Client: The antibody Fv covers a helix, a stretch of strand and nearby loops on a bacterial addiction module toxin of the HicA family.

The target sequence is: MSPRLRRLSGREVVRALGSFGFVVISIRGSHARMRRVLPEGSEQNLTIPLHRELDVGTLAAIYRQASQFVPPEQLKPIFYHR

The starting design is: VH: QVQLVQSGAEVKKPGASVKVSCKASGYTFTDYAMEWVRQAPRQGLEWMGEIVIYENIIRLNQKFKDRVTMTRDTSTSTVYMELSSLRSEDTAVYYCARDTWLGLLDYWGQGTLVTVSS VL: DIVMTQTPLSLSVTPGQPASISCRSSQSVLGDIDVTYLYWYLHKPGQPPQLLIYEGSDRYSGVPDRFSGSGSGTDFTLKISRVEAEDVGVYYCMQDFLDNNTFGGGTKVEIK

Structure prediction before any mutation:
């Protein structure tokens, strides 16, 4: 069967991205701005809604944005059921 | 410096309503949520609900769903909690607390005593 | 609602001695990706409650390292390695995992 997106809260997404080195640098309008600084000094940024329940479209968009920075094979177990 | 200042003590009769205010300062008011917690005499803490300030999204404890209204005024950085149809068991100290993105209630107001007596 | 049961109801502790407070939830407060929705608060006399521990074991900023949280799933413990006079008050566990947020009944800590 095709893998299905988990039902994650904004808090759970923030914690998961923290395991890859992203840190919350600010909160604005119930959204967390997260940043990771690479060894060469470049910055990678993500914005995560802090809602208790994120809809499927929002989660899919976060996954797609995060996969520009984190290998999909590391992200899939977090965002998707087996 | 984050500060939450609540309105003063109130004495009410059964059946009335009370509206408690909570004025925030020292941070960007719309970036956080506000929660309300109460404590009746000789009892523990009881969660009443939350309001996400930016989006005006409200989540209430089902026990109070029909009696509690939460509002905010972004021009004065103030949150309001109104409890209607008051009963003697609603006698309590009511606290507002700032909620971070992790559900951490990191800064609390000083508390507002509401006494309901006939 | 998730019921949070604290034991003991009260403690009398000699200054400098350890204290241990138990919190048990009626169901797991562990999320899908190992996020623990468990908090500890201290309510000192004449002050509003203050946050001590979040995510079961993480100390909030400025909380002394004599406070530690542990446990998982349904069983949680707050330990104070050496109780000081300023630690007097009522300790509450709290969960915000599902539906309603709920607090434990509290554990009063006194100096003997």

How should I read the trials?

Consultant: All structures and binding effects here are computed, with none measured. Each trial modifies the baseline, the best design so far, and is compared with it. Binder residues are marked heavy or light, and all others belong to the target. Numbering runs sequentially along each chain and follows no antibody scheme.

Client: What does heavy L102H do? In CDR-H3, the leucine rests against target R11 and shares a backbone hydrogen bond with it.

Consultant: Predicted binding is far weaker. The variant has no reliable pose, so its contacts are unknown, but a rigid, polar ring may fit poorly against the arginine's hydrocarbon stem.

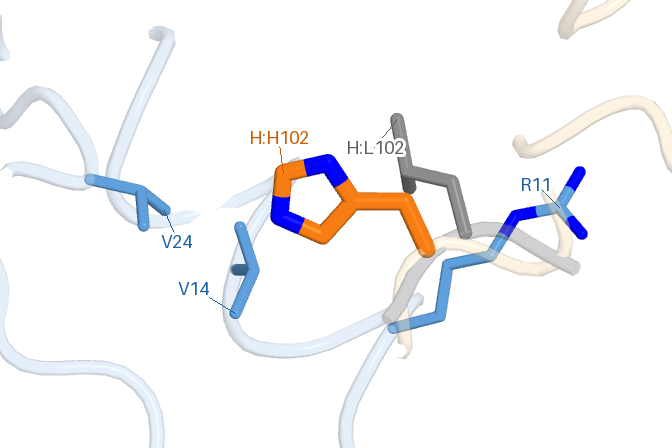
Heavy L102H is shown with the old side chain in gray, the new one in orange, and target R11, V14 and V24 in blue. These views use one predicted model apiece and draw its polar contacts as dashes; only those that persist from model to model count as bonds in the text.

Client: Light D96, in CDR-L3, has a salt bridge to target R11 and a backbone hydrogen bond with R52. How does light D96N fare?

Consultant: It brings a large predicted loss, and the binder's placement becomes uncertain. Asparagine keeps roughly the shape of aspartate without its charge, which suggests that the charge matters between these arginines.

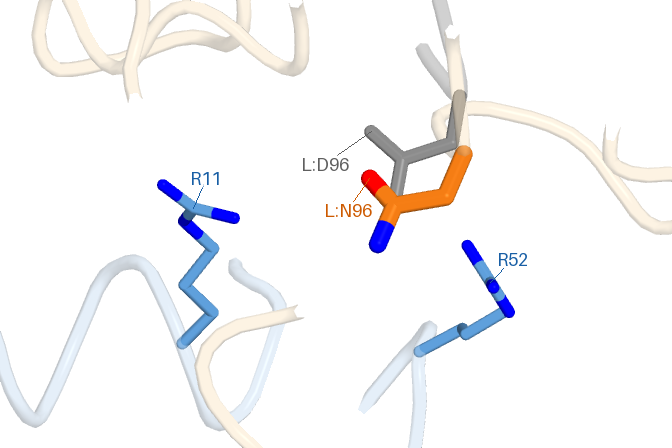
Light D96N is shown with target R11 and R52.

Client: And heavy D31V in CDR-H1? The aspartate lies against target I27 and R28 and hydrogen bonds to the backbone of G29.

Consultant: That ranks far worse, with no dependable arrangement to inspect. Valine's side chain cannot form hydrogen bonds, so losing the link to G29 is a plausible cause.

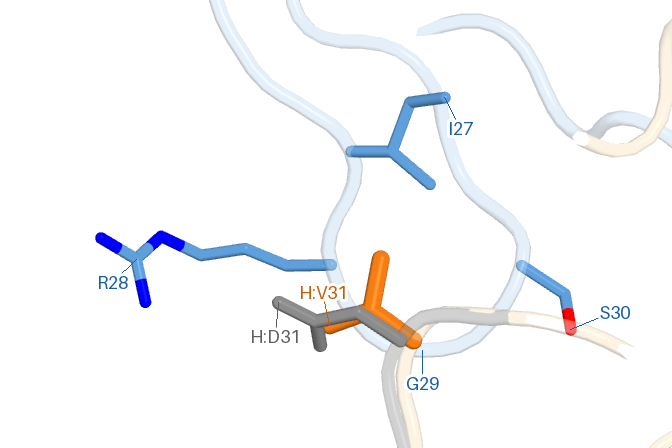
Heavy D31V is laid onto the baseline pose beside target I27, R28, G29 and S30.

Client: Suppose heavy L102T comes with light Y39W. The leucine touches target R11, and the CDR-L1 tyrosine hydrogen bonds to that same arginine.

Consultant: Together they make predicted binding much weaker, and the new contacts are unresolved. A shorter polar residue and a bulkier ring lacking the hydroxyl could each disturb the fit around R11, but the trial cannot separate them.

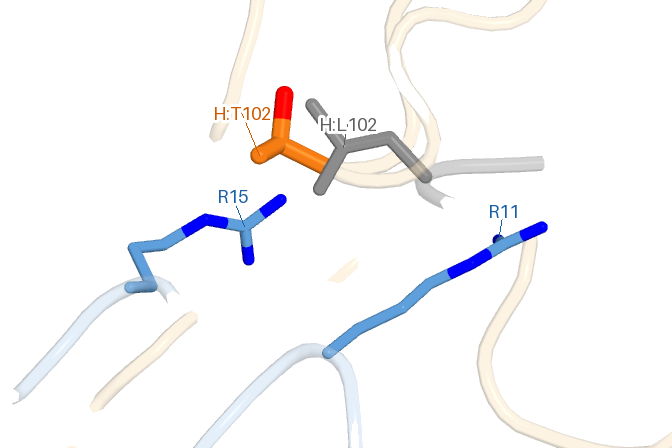
Heavy L102T is shown with target R11 and R15.

Client: Heavy R59, in CDR-H2, touches target R52, putting two positive charges close together. What happens with heavy R59L?

Consultant: The predicted loss is large, and no trustworthy pose emerges. Removing the apparent repulsion is evidently not enough. Arginines can stack their flat ends despite their charge, and leucine may be unable to replace such a contact.

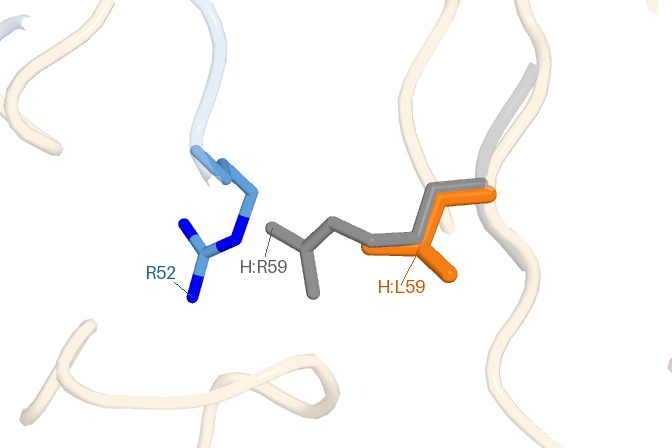
Heavy R59L is laid onto the baseline pose beside target R52.

Client: What about heavy W101A with light Y37Q? The CDR-H3 tryptophan covers target V24, I27 and L50. The CDR-L1 tyrosine touches R11 and E12 and hydrogen bonds to S9 and E12.

Consultant: This pair ranks far worse and cannot be placed reliably. Alanine probably leaves the hydrophobic patch uncovered, while glutamine lacks tyrosine's ring and reach. Either substitution, or both, could be responsible.

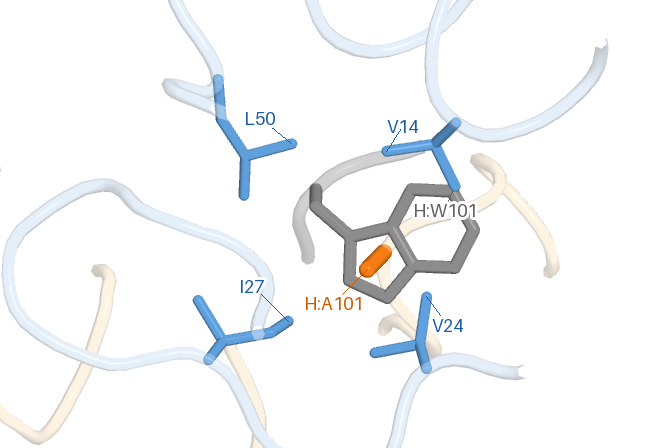
Heavy W101A is shown with target V14, V24, I27 and L50.

Client: Take heavy E55T with heavy R59W, both in CDR-H2. The glutamate touches and hydrogen bonds to target H51, while the arginine meets R52.

Consultant: Predicted binding is far weaker, with the geometry left unsettled. Threonine may be too short to reach H51, and tryptophan may crowd R52, though neither effect is isolated here.

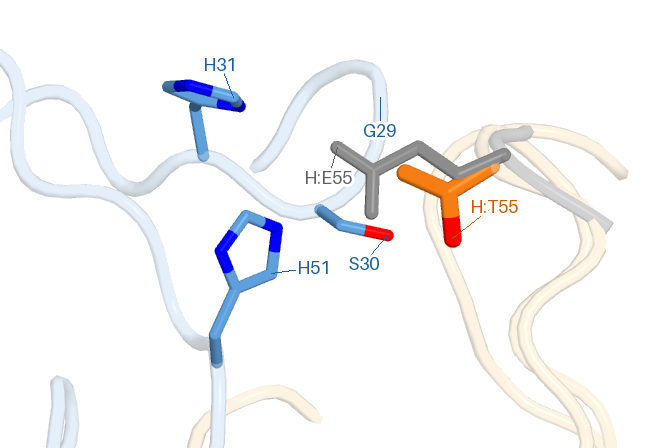
Heavy E55T is laid onto the baseline pose beside target G29, S30, H31 and H51.

Client: How do heavy D31T and light L98E do? The aspartate bonds to target G29, and the leucine, in CDR-L3, only grazes R52.

Consultant: They give a large predicted loss. Without a credible pose, nothing shows that the new glutamate pairs with R52. Threonine may be a poor replacement for aspartate at the target backbone, but the glutamate could also contribute.

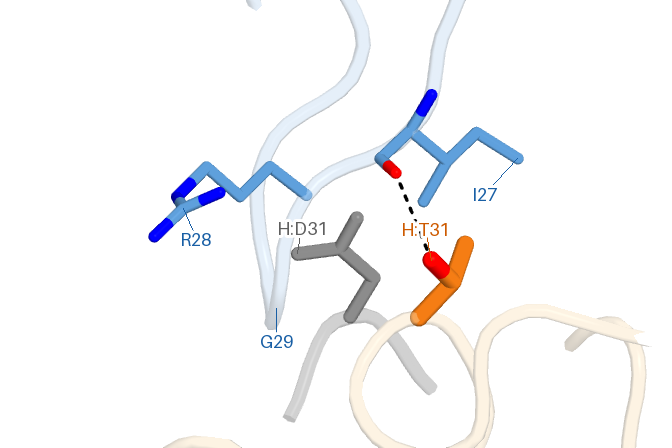
Heavy D31T is shown with target I27, R28 and G29.

Client: And heavy D31S with light N101E? That replaces the same aspartate beside target G29, plus a CDR-L3 asparagine that only brushes R52.

Consultant: The variant ranks worse, and its contacts are uncertain. The drop is smaller than in the earlier heavy D31 trials, though neither substitution can take credit for that. All three results are consistent with a preference for aspartate there.

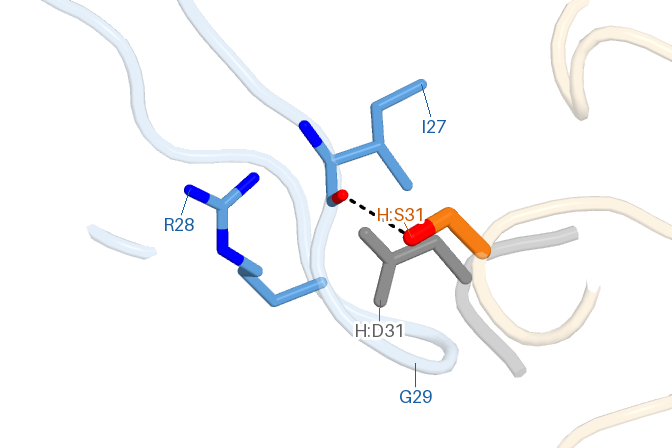
Heavy D31S is shown with target I27, R28 and G29.

Client: Heavy L102D puts an acid where leucine lies against target R11. What follows?

Consultant: Predicted binding is weaker, though less severely than with histidine. No clear pose supports a salt bridge. Attraction to R11 might partly offset the lost nonpolar contact, yet leucine outranks every variant tried at this position.

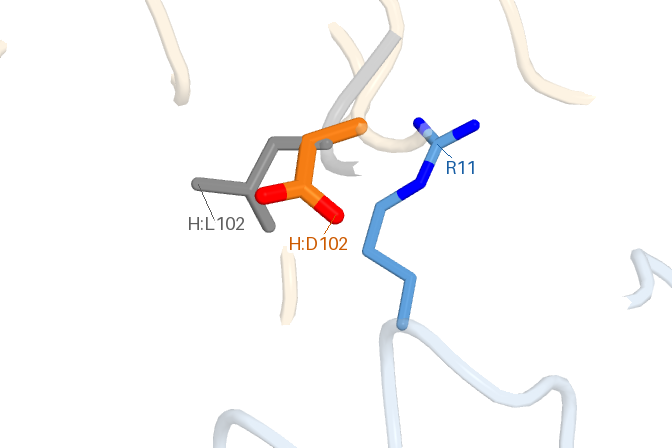
Heavy L102D is laid onto the baseline pose beside target R11.

Client: What does heavy R59Y do in place of the arginine touching target R52?

Consultant: It is a predicted loss, milder than with leucine, and the placement is doubtful. A flat ring may partly imitate arginine's stacking. The tryptophan variant fares worse, but it has a larger ring and a second substitution, so that reading stays tentative.

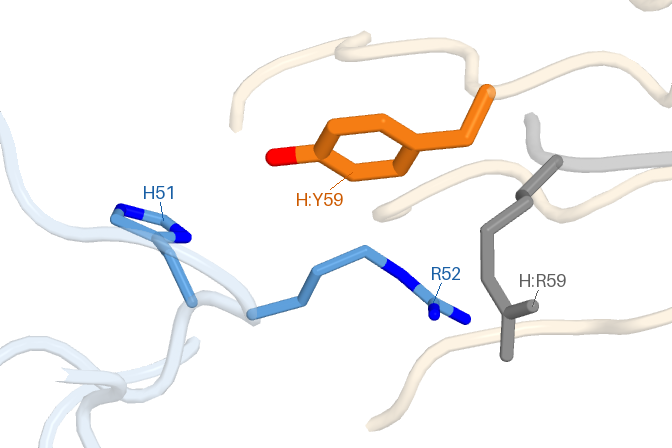
Heavy R59Y is shown with target H51 and R52.

Client: What if light L98E is combined with light N101L? Both original residues sit at the fringe of target R52.

Consultant: The combination ranks worse, with no well-defined complex. Such faint starting contacts do not explain the result. These residues might help shape CDR-L3, but that is conjecture.

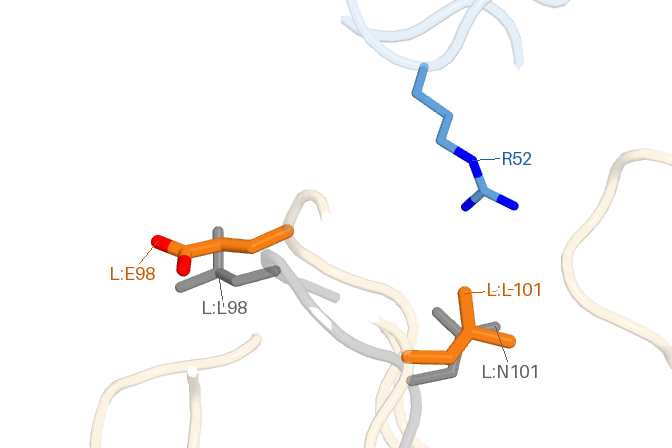
Light L98E and light N101L are shown with target R52.

Client: Consider heavy E55S with light D96Q. The glutamate hydrogen bonds to target H51, and the aspartate forms a salt bridge with R11.

Consultant: Predicted binding is much weaker, and the new side chains cannot be located with confidence. Removing two acids probably suits this arginine-rich surface poorly. That agrees with light D96N, although the share due to heavy E55S is unknown.

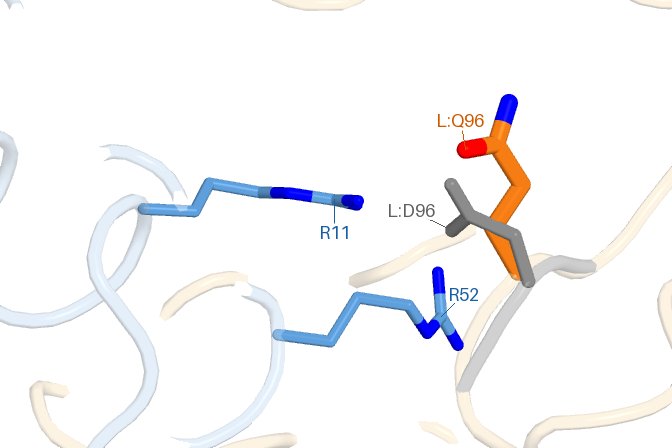
Light D96Q is laid onto the baseline pose beside target R11 and R52.

Client: Light I33, in CDR-L1, sits against E12 and A16 on the target helix. How does light I33F fare?

Consultant: It gives a large predicted gain and becomes the baseline. Phenylalanine keeps both contacts, reaches L8 and I78, and has a backbone hydrogen bond with R15. The larger ring probably fills a hydrophobic patch that isoleucine only partly covers. Neighbouring light D32 also comes against L8 and E12, placing two negative charges close together.

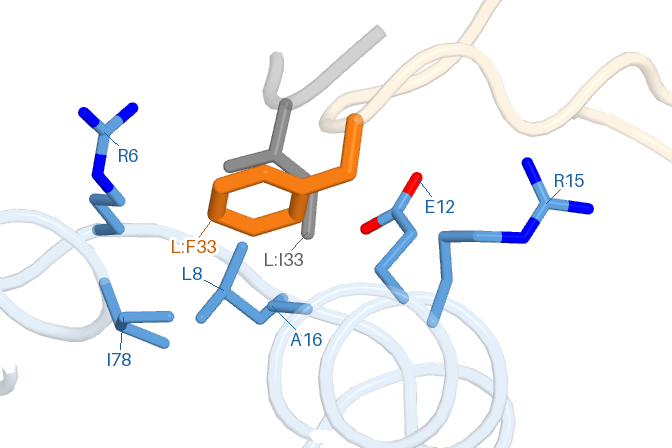
Light I33F is shown with target R6, L8, E12, R15, A16 and I78.

Client: What about heavy Y54D with light D32A? The CDR-H2 tyrosine touches target G29. The aspartate touches L8 and the like-charged E12, with a backbone hydrogen bond to the latter.

Consultant: Predicted binding is stronger, and both substitutions join the baseline. Heavy D54 still meets G29, while light A32 loses L8 but keeps its contact and backbone bond with E12. Relief of repulsion at E12 may help, as may a new acid facing a generally basic site. The trial does not tell us which matters more.

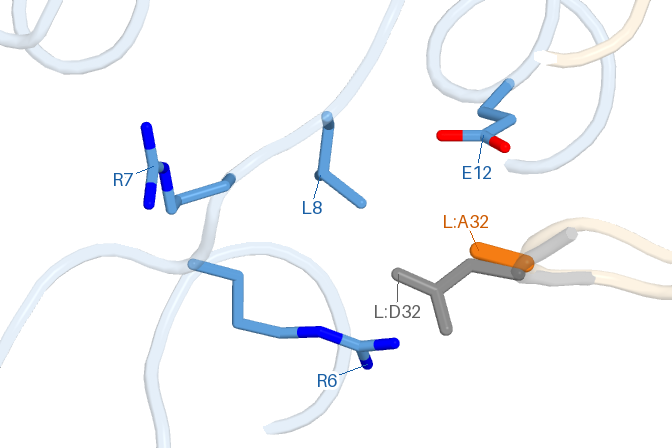
Light D32A is shown with target R6, R7, L8 and E12.

Client: Light V35, also in CDR-L1, rests on target E12 and R15. What does light V35W do?

Consultant: It ranks worse, so valine stays. Tryptophan touches R11 and R15 but gives up E12. Heavy L102 picks up contact with R11, while light D34 loses a backbone hydrogen bond with R15. The extra bulk probably shifts the loop out of its fit along the helix.

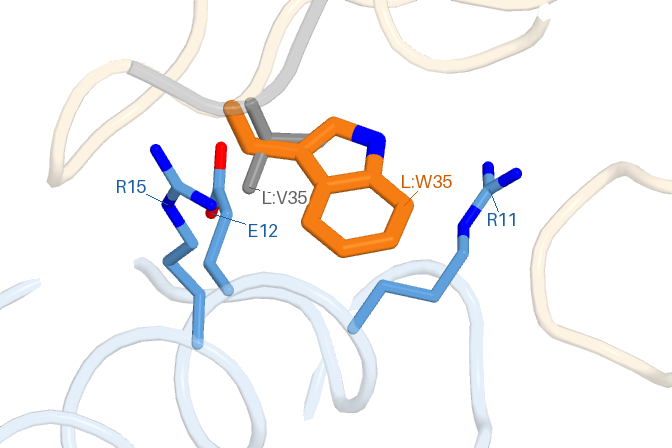
Light V35W is shown with target R11, E12 and R15.

Client: And heavy D99K? That CDR-H3 aspartate has no consistent contact with the target.

Consultant: The result is a predicted gain, and the lysine is carried forward. It lies near the positive charge of target R52, which does not explain the improvement. Meanwhile heavy W101 gains contact with R11, V14 and V24 and leaves S30, so the benefit may be indirect, through a better-seated loop.

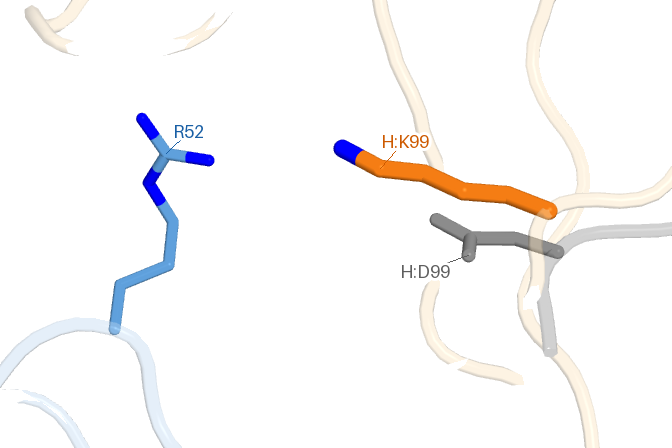
Heavy D99K is shown with target R52.

Client: Which design ranks best overall?

Consultant: The one carrying light I33F, light D32A, heavy Y54D and heavy D99K. Its predicted binding is far stronger than that of the start, and its interface is modelled with confidence.

Its sequence is: VH: QVQLVQSGAEVKKPGASVKVSCKASGYTFTDYAMEWVRQAPRQGLEWMGEIVIDENIIRLNQKFKDRVTMTRDTSTSTVYMELSSLRSEDTAVYYCARKTWLGLLDYWGQGTLVTVSS VL: DIVMTQTPLSLSVTPGQPASISCRSSQSVLGAFDVTYLYWYLHKPGQPPQLLIYEGSDRYSGVPDRFSGSGSGTDFTLKISRVEAEDVGVYYCMQDFLDNNTFGGGTKVEIK

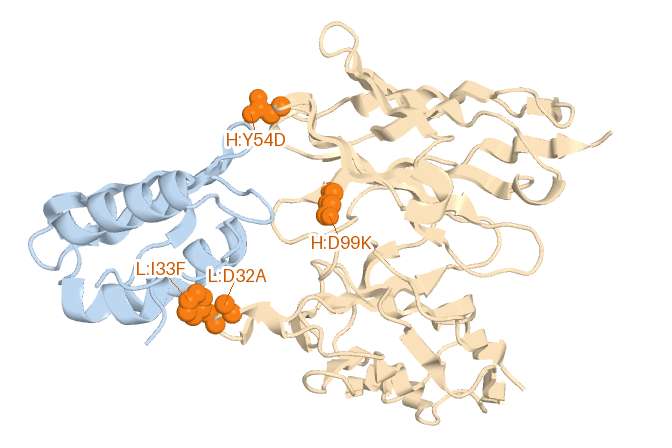
The whole final complex has the target in pale blue, the binder in pale orange, and side chains that differ from the start as orange spheres.

Client: So what does this target want from a binder?

Consultant: The predictions favor aromatic side chains on two hydrophobic patches: light F33 over target L8, A16 and I78, and heavy W101 over V14, V24, I27 and L50. The case for phenylalanine is more direct, since the tryptophan is only replaced in a pair. Along the helix, they favor nonpolar heavy L102 against R11, compact light V35, and perhaps a small neutral residue like light A32 beside E12. Light Y37 and light Y39 supply hydrogen bonds there.

They also favor well-placed acids. In the final model, light E55 forms salt bridges with R11 and R15, and light D96 now pairs with R52. Heavy D31 and heavy D54 hydrogen bond to the backbone at G29 and S30 respectively, and heavy E55 bonds to H51.

The predictions argue against neutralizing light D96 or heavy D31, making heavy L102 polar, or putting a bulky ring in place of light V35. They also caution against judging by charge alone, because heavy R59 and heavy K99 both sit near target R52 and still outrank the alternatives tried.